# Replacements in a minibinder against a LysR family regulator

The target was a LysR family transcriptional regulator from Gammaproteobacteria: MNIETKWLEDFLSLAVTQSFSRSAQERHLTQPAFSRRIKALEFALGCQLIDRTSVPVQLTDEGQLFRITARNLVLQLQDSVAHLRSLRKKGTRVIDVAVSHTLSLSFFPAFIQSLQDALEDTRTRQLVANVDDSVQALKNGICDFLLAFEDSTLESEAFRKLELQTEQLVPISRADDEGRPLFDLDALDGKTLPYLAYPSGIYLGRCVDALLAKPPHPVTLRQTFESPLADSLKVMALQGLGVAWVPTFAIADELRQGFLVVCGAPAWQRPLTVCLYRCSRPLSLEAETLWQVLERRYGLSASQNVETEA

The starting design was a 66-residue helical minibinder: SSAYREYLSEELEAIRRVVRRNREFFEDPPNLQRLREGFRRLFRGSPEILREVDRFFRELREELRR

In silico complex, binder last:
């Protein structure tokens, strides 16, 4: 049998995107190289999986059947690799944490520093990734924990969570010399405000888009900058370049010092919950010990006690 | 980290557009320097990213002088 695992992943990507060019991009290949790998799989199986005459590209009947098998093979390999990584990590005294982009610069360093006593000789390693890659890293055992904002896609029996901190997503502007916002959402003067935005599709971007879909009153915003990093939006706001929505933990010092000010009433704000996630499967002794410390520190809601026995 | 590298090119292009739209403000060297220092502080843990940021701001400064 001469089938390579990467060919299974290529085929599964194509089944979703229905586009050779998009799948090649996702798989980090040129389109000709991607096409050759799909053909290599079809040759090894002795049948066509892809109907290339259809627009968009579709699976053949054989392709539909093989998709089920390919998915199961990839999942079984992922589960086995995660298990082997867990065994290999026994006694290494390393805890791997996937961290979302927003939390990696503003939250994670202070969080780890607060755990110094509990960690002792145990080192932490940070993987910064988007949510989808972080979820896969958690499932595959690449990381022990995921630090992220609360997300409904992570509400599953496969995961356990701790709510670490409740924050606010607040609109901010640079302050003038009298402590007033340079840009005020509640000025009601009809002026267009420069807007420092997250991309649509990331969690904080969706939060702000929802606020702006039902604003407390009409406002005109002109997007002038886009970054997935709350700290980048903060840098731009400090220069007086617009309004941004940022979590309060990222700007505590600037608010205290008066360099940034909240530039709208509470109706422009949204609560955020920072969570630590893990898979339900057993972790290393060091990771389980840390989890127990965190449960004791953060698991104050009484309903959470039955979830913590491992 | 790889996640920051994934976004770096798009981030730098977004910064370039802001600087160009506010050319008169950023032609004053302290203003461009403060922006550069803000982003250098953000990426201080990544020497290779810092080198790209420094090159980028050097190119921007030269562009503003034309």
């Amino acid at each position: 049998m001469n089938i390579e695992t990467k060919w299974l992943e290529d085929f599964l990507s194509l089944a979703v995107t229905q586009s050779f060019s998009r799948s090649a991009q996702e798989r980090h290949l040129t389109q000709p190289a991607f096409s050759r790998r799909i053909k290599a799989l079809e040759f090894a199986l002795g049948c066509q999986l892809i109907d290339r005459t259809s627009v968009p590209v579709q699976l053949t009947d054989e392709g539909q059947l093989f998709r089920i098998t390919a998915r199961n093979l990839v999942l079984q390999l992922q589960d086995s690799v995660a298990h082997l990584r867990s065994l290999r990590k026994k006694g290494t005294r390393v805890i791997d944490v996937a961290v979302s982009h927003t939390l990696s610069l503003s939250f994670f360093p202070a969080f780890i520093q607060s755990l110094q006593d509990a960690l002792e000789d145990t080192r932490t390693r940070q993987l910064v990734a988007n949510v989808d890659d972080s979820v896969q890293a958690l499932k595959n055992g690449i990381c022990d924990f995921l630090l992220a904002f609360e997300d409904s896609t992570l509400e599953s029996e496969a995961f356990r969570k701790l709510e670490l901190q409740t924050e606010q997503l607040v609109p901010i502007s640079r302050a003038d010399d009298e402590g007033r916002p340079l840009f005020d959402l509640d000025a009601l003067d009809g002026k267009t405000l420069p807007y420092l935005a997250y991309p649509s599709g990331i969690y904080l971007g969706r939060c702000v888009d929802a606020l702006l879909a039902k604003p407390p009153h009409p406002v005109t915003l002109r997007q002038t900058f886009e970054s997935p990093l709350a700290d980048s939006l903060k840098v731009m706001a400090l220069q007086g370049l617009g309004v941004a929505w940022v979590p309060t933990f990222a700007i505590a010092d600037e608010l205290r010092q008066g360099f940034l000010v909240v530039c709208g009433a509470p109706a422009w704000q949204r609560p955020l919950t920072v969570c630590l996630y893990r898979c339900s499967r057993p972790l290393s002794l060091e990771a389980e010990t840390l989890w127990q410390v965190l449960e004791r520190r953060y698991g104050l809601s009484a309903s959470q006690n039955v979830e913590t026995e491992a | 980290s790889s996640a920051y590298r994934e976004y770096l090119s798009e981030e730098l292009e977004a910064i370039r557009r802001v600087v160009r739209r506010n050319r008169e403000f950023f032609e004053d060297p302290p203003n461009l320097q403060r922006l550069r220092e803000g982003f250098r502080r953000l990426f201080r843990g990544s020497p290779e990213i810092l080198r790209e940021v420094d090159r980028f701001f050097r190119e921007l400064r030269e562009e503003l002088r034309r």

The site combined helical target residues (H101, S104, L105, S232, V235, M236) with strand residues (V128, F225, S227) and nearby loops. The binder met it mainly through its N-terminal loop and helices 1 and 3. All structures and binding outcomes here were predicted by computer, and none was measured. Each mutant was made from, and compared with, the best design so far, called the baseline.

## Y7L/G38L

This mutant was predicted to bind far more weakly. Binder Y7, in helix 1, had packed against target H101 and P228, while G38 in helix 3 only grazed target V235. Leucine removes the aromatic ring at one position and adds bulk at the other. The mutant could not be placed reliably, and either replacement may have been responsible.

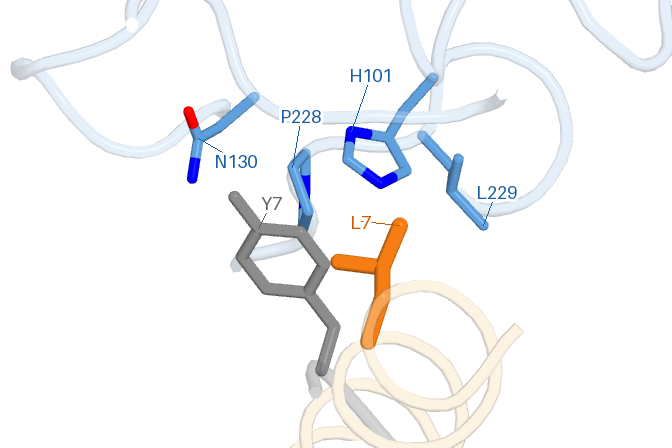
Y7L near target H101, P228 and L229, with the old side chain gray, the new one orange and target residues blue. In every panel, a dashed line is a polar contact in that particular model; some don't hold up in repeat predictions, and the text doesn't count them.

## I15F

Predicted affinity decreased sharply with I15F. The helix 1 isoleucine had rested against target F225. Phenylalanine is also hydrophobic, but its larger, rigid ring may not have fitted there. No dependable complex emerged to confirm this.

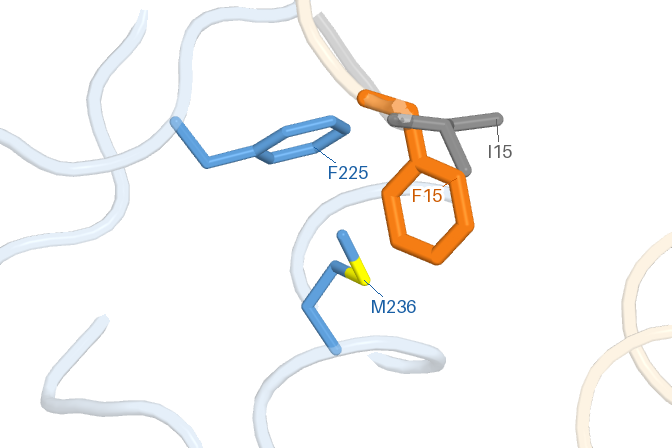
I15F overlaid on the baseline pose, beside target F225 and M236.

## E11Y

E11Y was predicted to be very damaging. In helix 1, binder E11 had hydrogen-bonded to target S227 and S232, a natural pairing of a carboxylate with serines. The mutant had no well-defined pose, and its bulky tyrosine probably could not reproduce that arrangement.

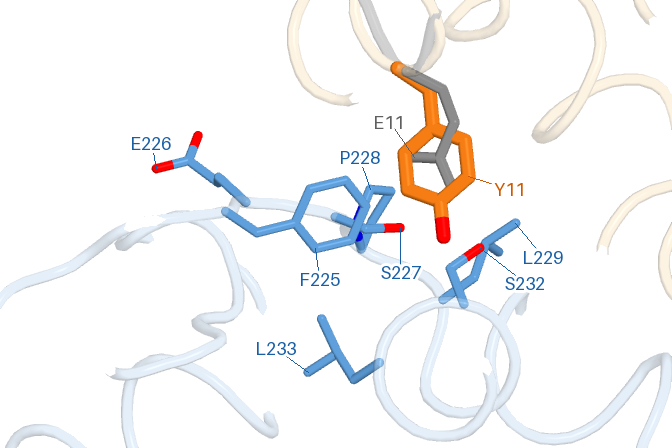
E11Y overlaid on the baseline pose, near target S227, L229 and S232.

## R34S/F39A

The predicted effect of these helix 3 replacements was strongly negative, and the binding mode became uncertain. Binder F39 had covered target S232, V235 and M236, whereas R34 only brushed target Q239. Loss of the ring from a largely nonpolar patch was the likelier cause, although the replacements were not tested separately.

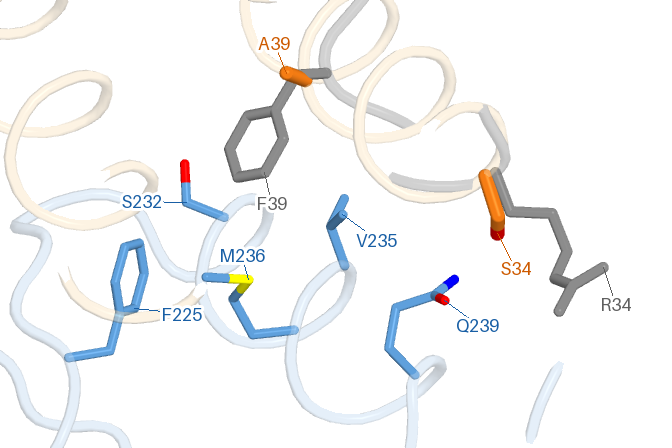
R34S/F39A overlaid on the baseline pose, with target S232, V235, M236 and Q239.

## R21E/R58E

R21E/R58E was predicted to boost binding greatly. Binder R21, in helix 1, had sat close to target R222, putting positive charges together. E21 removed that pairing but formed no persistent contact of its own, and position 58 in helix 4 had none before or after. Relief of repulsion was a plausible explanation, though the more negative overall charge or R58E itself could have contributed. Both replacements entered the baseline.

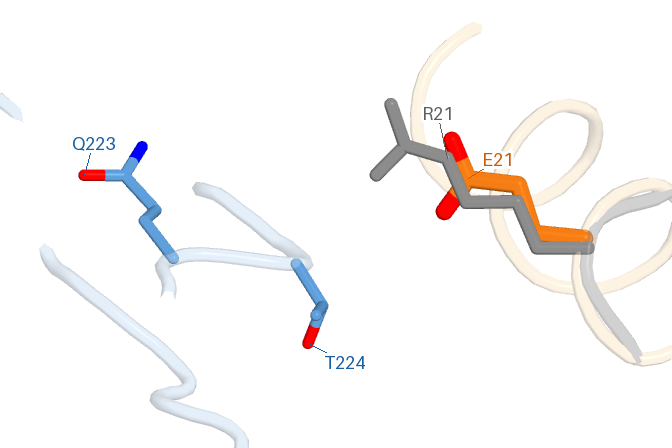
R21E near target Q223 and T224.

## L42F

With L42F, the binder was predicted to bind much more weakly. The helix 3 leucine had nestled against target L105, D231 and S232. The mutant's placement was unreliable, and a reasonable inference is that this space suited a branched aliphatic side chain better than a broad ring.

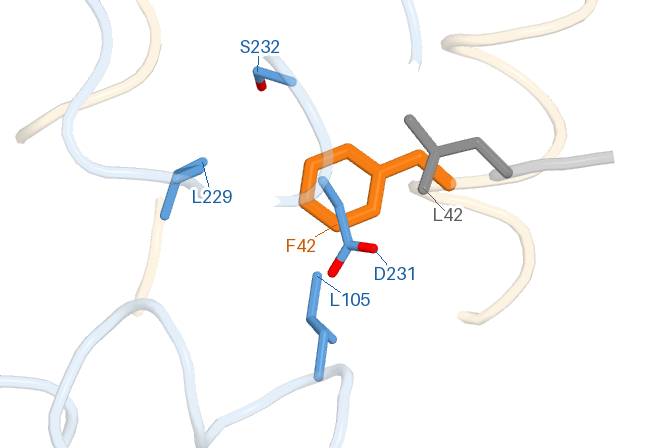
L42F beside target L105, L229, D231 and S232.

## Y7L/I15A

This helix 1 pair was predicted to diminish binding substantially. Binder L7 kept the tyrosine's contact with target H101 and also reached L229. A15, however, scarcely met target F225 and M236, against which I15 had packed. Elsewhere, binder L35 gained contact with target Q239, and binder F39 lost target S232. Thinner packing at position 15 could explain the decline, but Y7L may have shared in it.

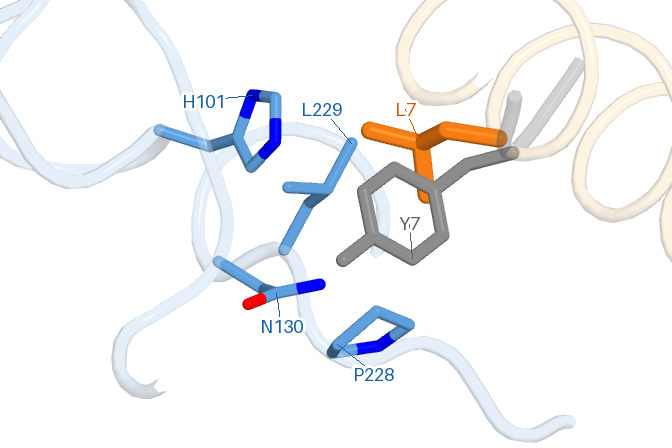
Y7L near target H101, N130, P228 and L229.

## E6G/N31Y

Predicted affinity decreased steeply for E6G/N31Y, which had no trustworthy pose. Binder E6 had made no lasting target contact, and N31 had only skimmed target Q239, so the old contacts explained little. Glycine may have loosened helix 1, or tyrosine may have crowded helix 3 against the target.

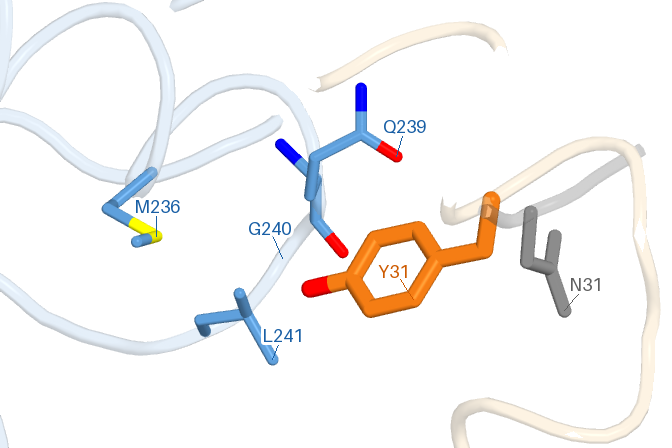
N31Y overlaid on the baseline pose, near target M236, Q239 and L241.

## E11A

E11A was predicted to be highly damaging. Alanine cannot make the binder glutamate's side-chain hydrogen bonds to target S227 and S232, and the complex was no longer well defined. Since alanine is small and favors helices, the missing carboxylate was a better explanation than crowding or a broken helix.

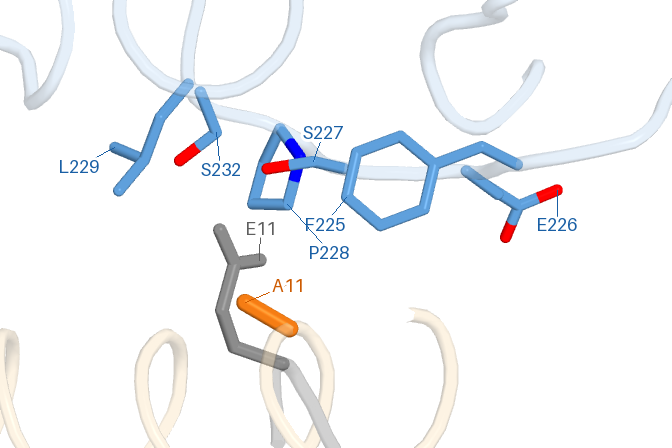
E11A overlaid on the baseline pose, with target F225, S227 and S232.

## E11M/R34I

This mutant was predicted to bind far more weakly and lacked a convincing pose. Methionine has roughly glutamate's reach but is a poor hydrogen-bond partner for target S227 and S232. That fitted the other results at binder position 11, although R34I also altered a light contact with target Q239.

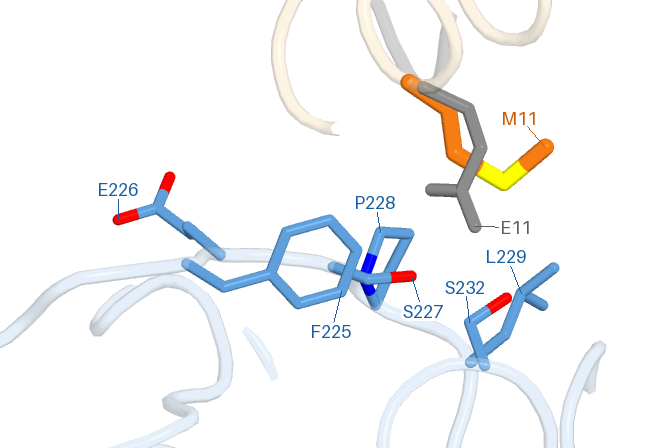
E11M overlaid on the baseline pose, near target S227, P228 and S232.

## L35F

The predicted effect of L35F was strongly negative. Binder L35, in helix 3, had lain against target M236. Phenylalanine kept the nonpolar character but changed the size and shape, which may have disturbed the fit. The mutant's own contacts could not be read with confidence.

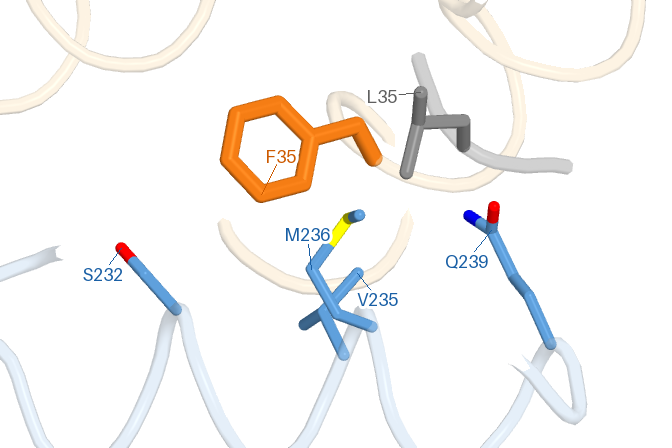
L35F beside target V235, M236 and Q239.

## L35N

L35N was predicted to diminish binding severely, leaving the pose unresolved. Asparagine is close to leucine in size but would offer target M236 a polar amide. Together with L35F, this suggested that the position needed both hydrophobicity and a leucine-like shape.

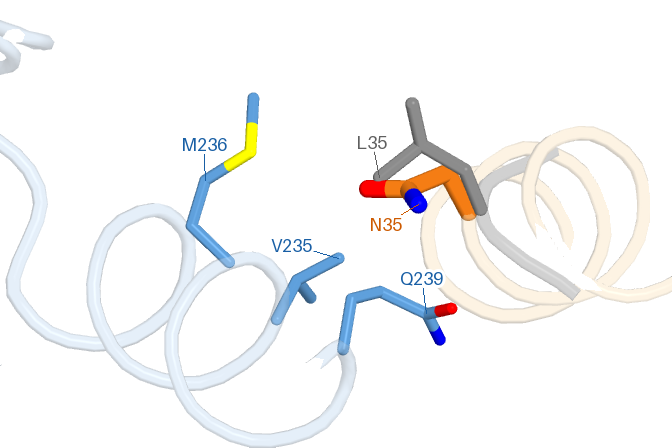
L35N overlaid on the baseline pose, near target V235, M236 and Q239.

## F25H

F25H was predicted to be advantageous. In helix 2, binder F25 had made only glancing contact with target Q239, whereas H25 hydrogen-bonded to it. Histidine keeps a flat ring while adding nitrogens that can pair with a glutamine amide. Binder F26 and L35 now also packed against Q239, and binder N31 formed a backbone hydrogen bond with it, although binder L42 lost target S232. The gain probably came from this closer fit around Q239. H25 was carried into the baseline.

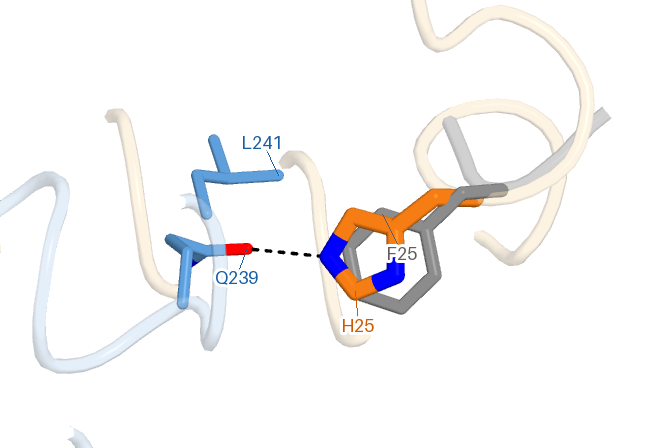
F25H beside target Q239 and L241.

## R34Y/F39R

Predicted affinity decreased heavily with R34Y/F39R, and no reliable pose remained. Arginine at binder position 39 would bring a charge to the patch formed by target S232, V235 and M236, previously covered by phenylalanine. This agreed with the F39A mutant, but both also replaced binder R34, at the edge of target Q239, so F39's role remained an inference.

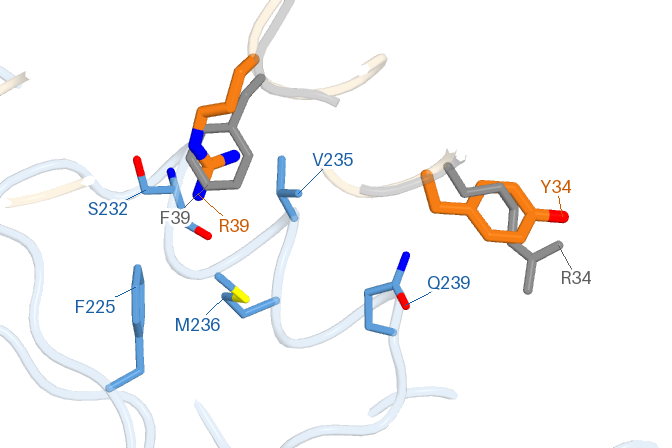
R34Y/F39R overlaid on the baseline pose, with target S232, V235, M236 and Q239.

## G45F

G45F was predicted to be tolerated, with binding essentially unchanged. The binder's loop glycine had no consistent target contact, and phenylalanine reached target P109. Aromatic rings often pack well on proline, but this peripheral contact brought no evident benefit. The baseline kept G45.

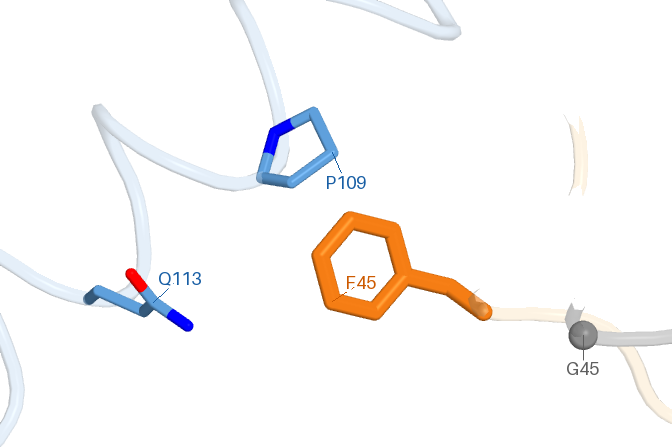
G45F near target P109 and Q113.

## E11G/N31L

E11G/N31L was predicted to bind much more weakly, with no credible placement. Glycine removed the binder side chain that bonded to target S227 and S232 and may have destabilized helix 1. Binder N31's hydrogen bond with target Q239 involved backbone, so leucine need not have abolished it. Losing E11 could account for the result, leaving the effect of N31L unknown.

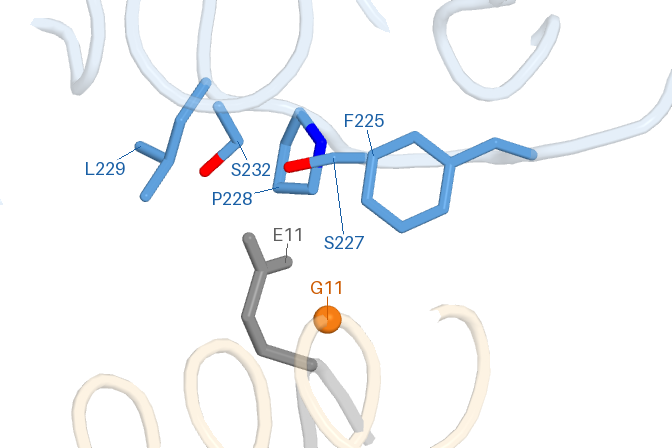
E11G overlaid on the baseline pose, near target F225, S227 and S232.

## The final design

The best design was R21E/F25H/R58E: SSAYREYLSEELEAIRRVVRENREHFEDPPNLQRLREGFRRLFRGSPEILREVDRFFEELREELRR

It was predicted to bind far more tightly than the starting design, and its interface was modelled with confidence.

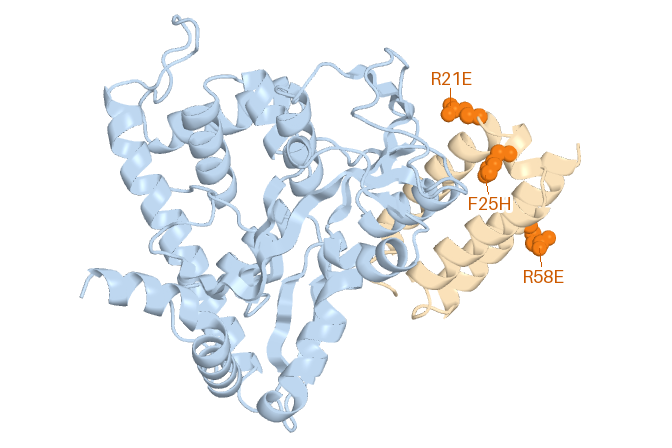
The final complex, with the target pale blue, the binder pale orange and side chains that differ from the start as orange spheres.

## What this target wants from a binder

The predictions favored glutamate at binder position 11, hydrogen-bonded to target S227 and S232. Every mutant lacking it fared much worse. They also favored medium-sized aliphatic side chains at binder I15 (on target F225 and M236), L35 (on M236 and Q239) and L42 (on L105 and D231). Phenylalanine was unfavorable at each, as was asparagine at position 35.

Binder F39, over target V235 and M236, and Y7, on target H101, appeared worth keeping, though they were replaced only in pairs. The rest of the interface went untested: binder A3 and Y4 on target V128, Y4 also at S104 and L105, binder A14 and V18 on target F225, and binder F26 on target L241.

Toward the edge, the predictions favored a hydrogen-bonding histidine at binder position 25, facing target Q239. They also favored glutamates at positions 21 and 58 as a pair, which suggests avoiding positive charge near target R222. Extra hydrophobic contact with target P109 offered no predicted gain.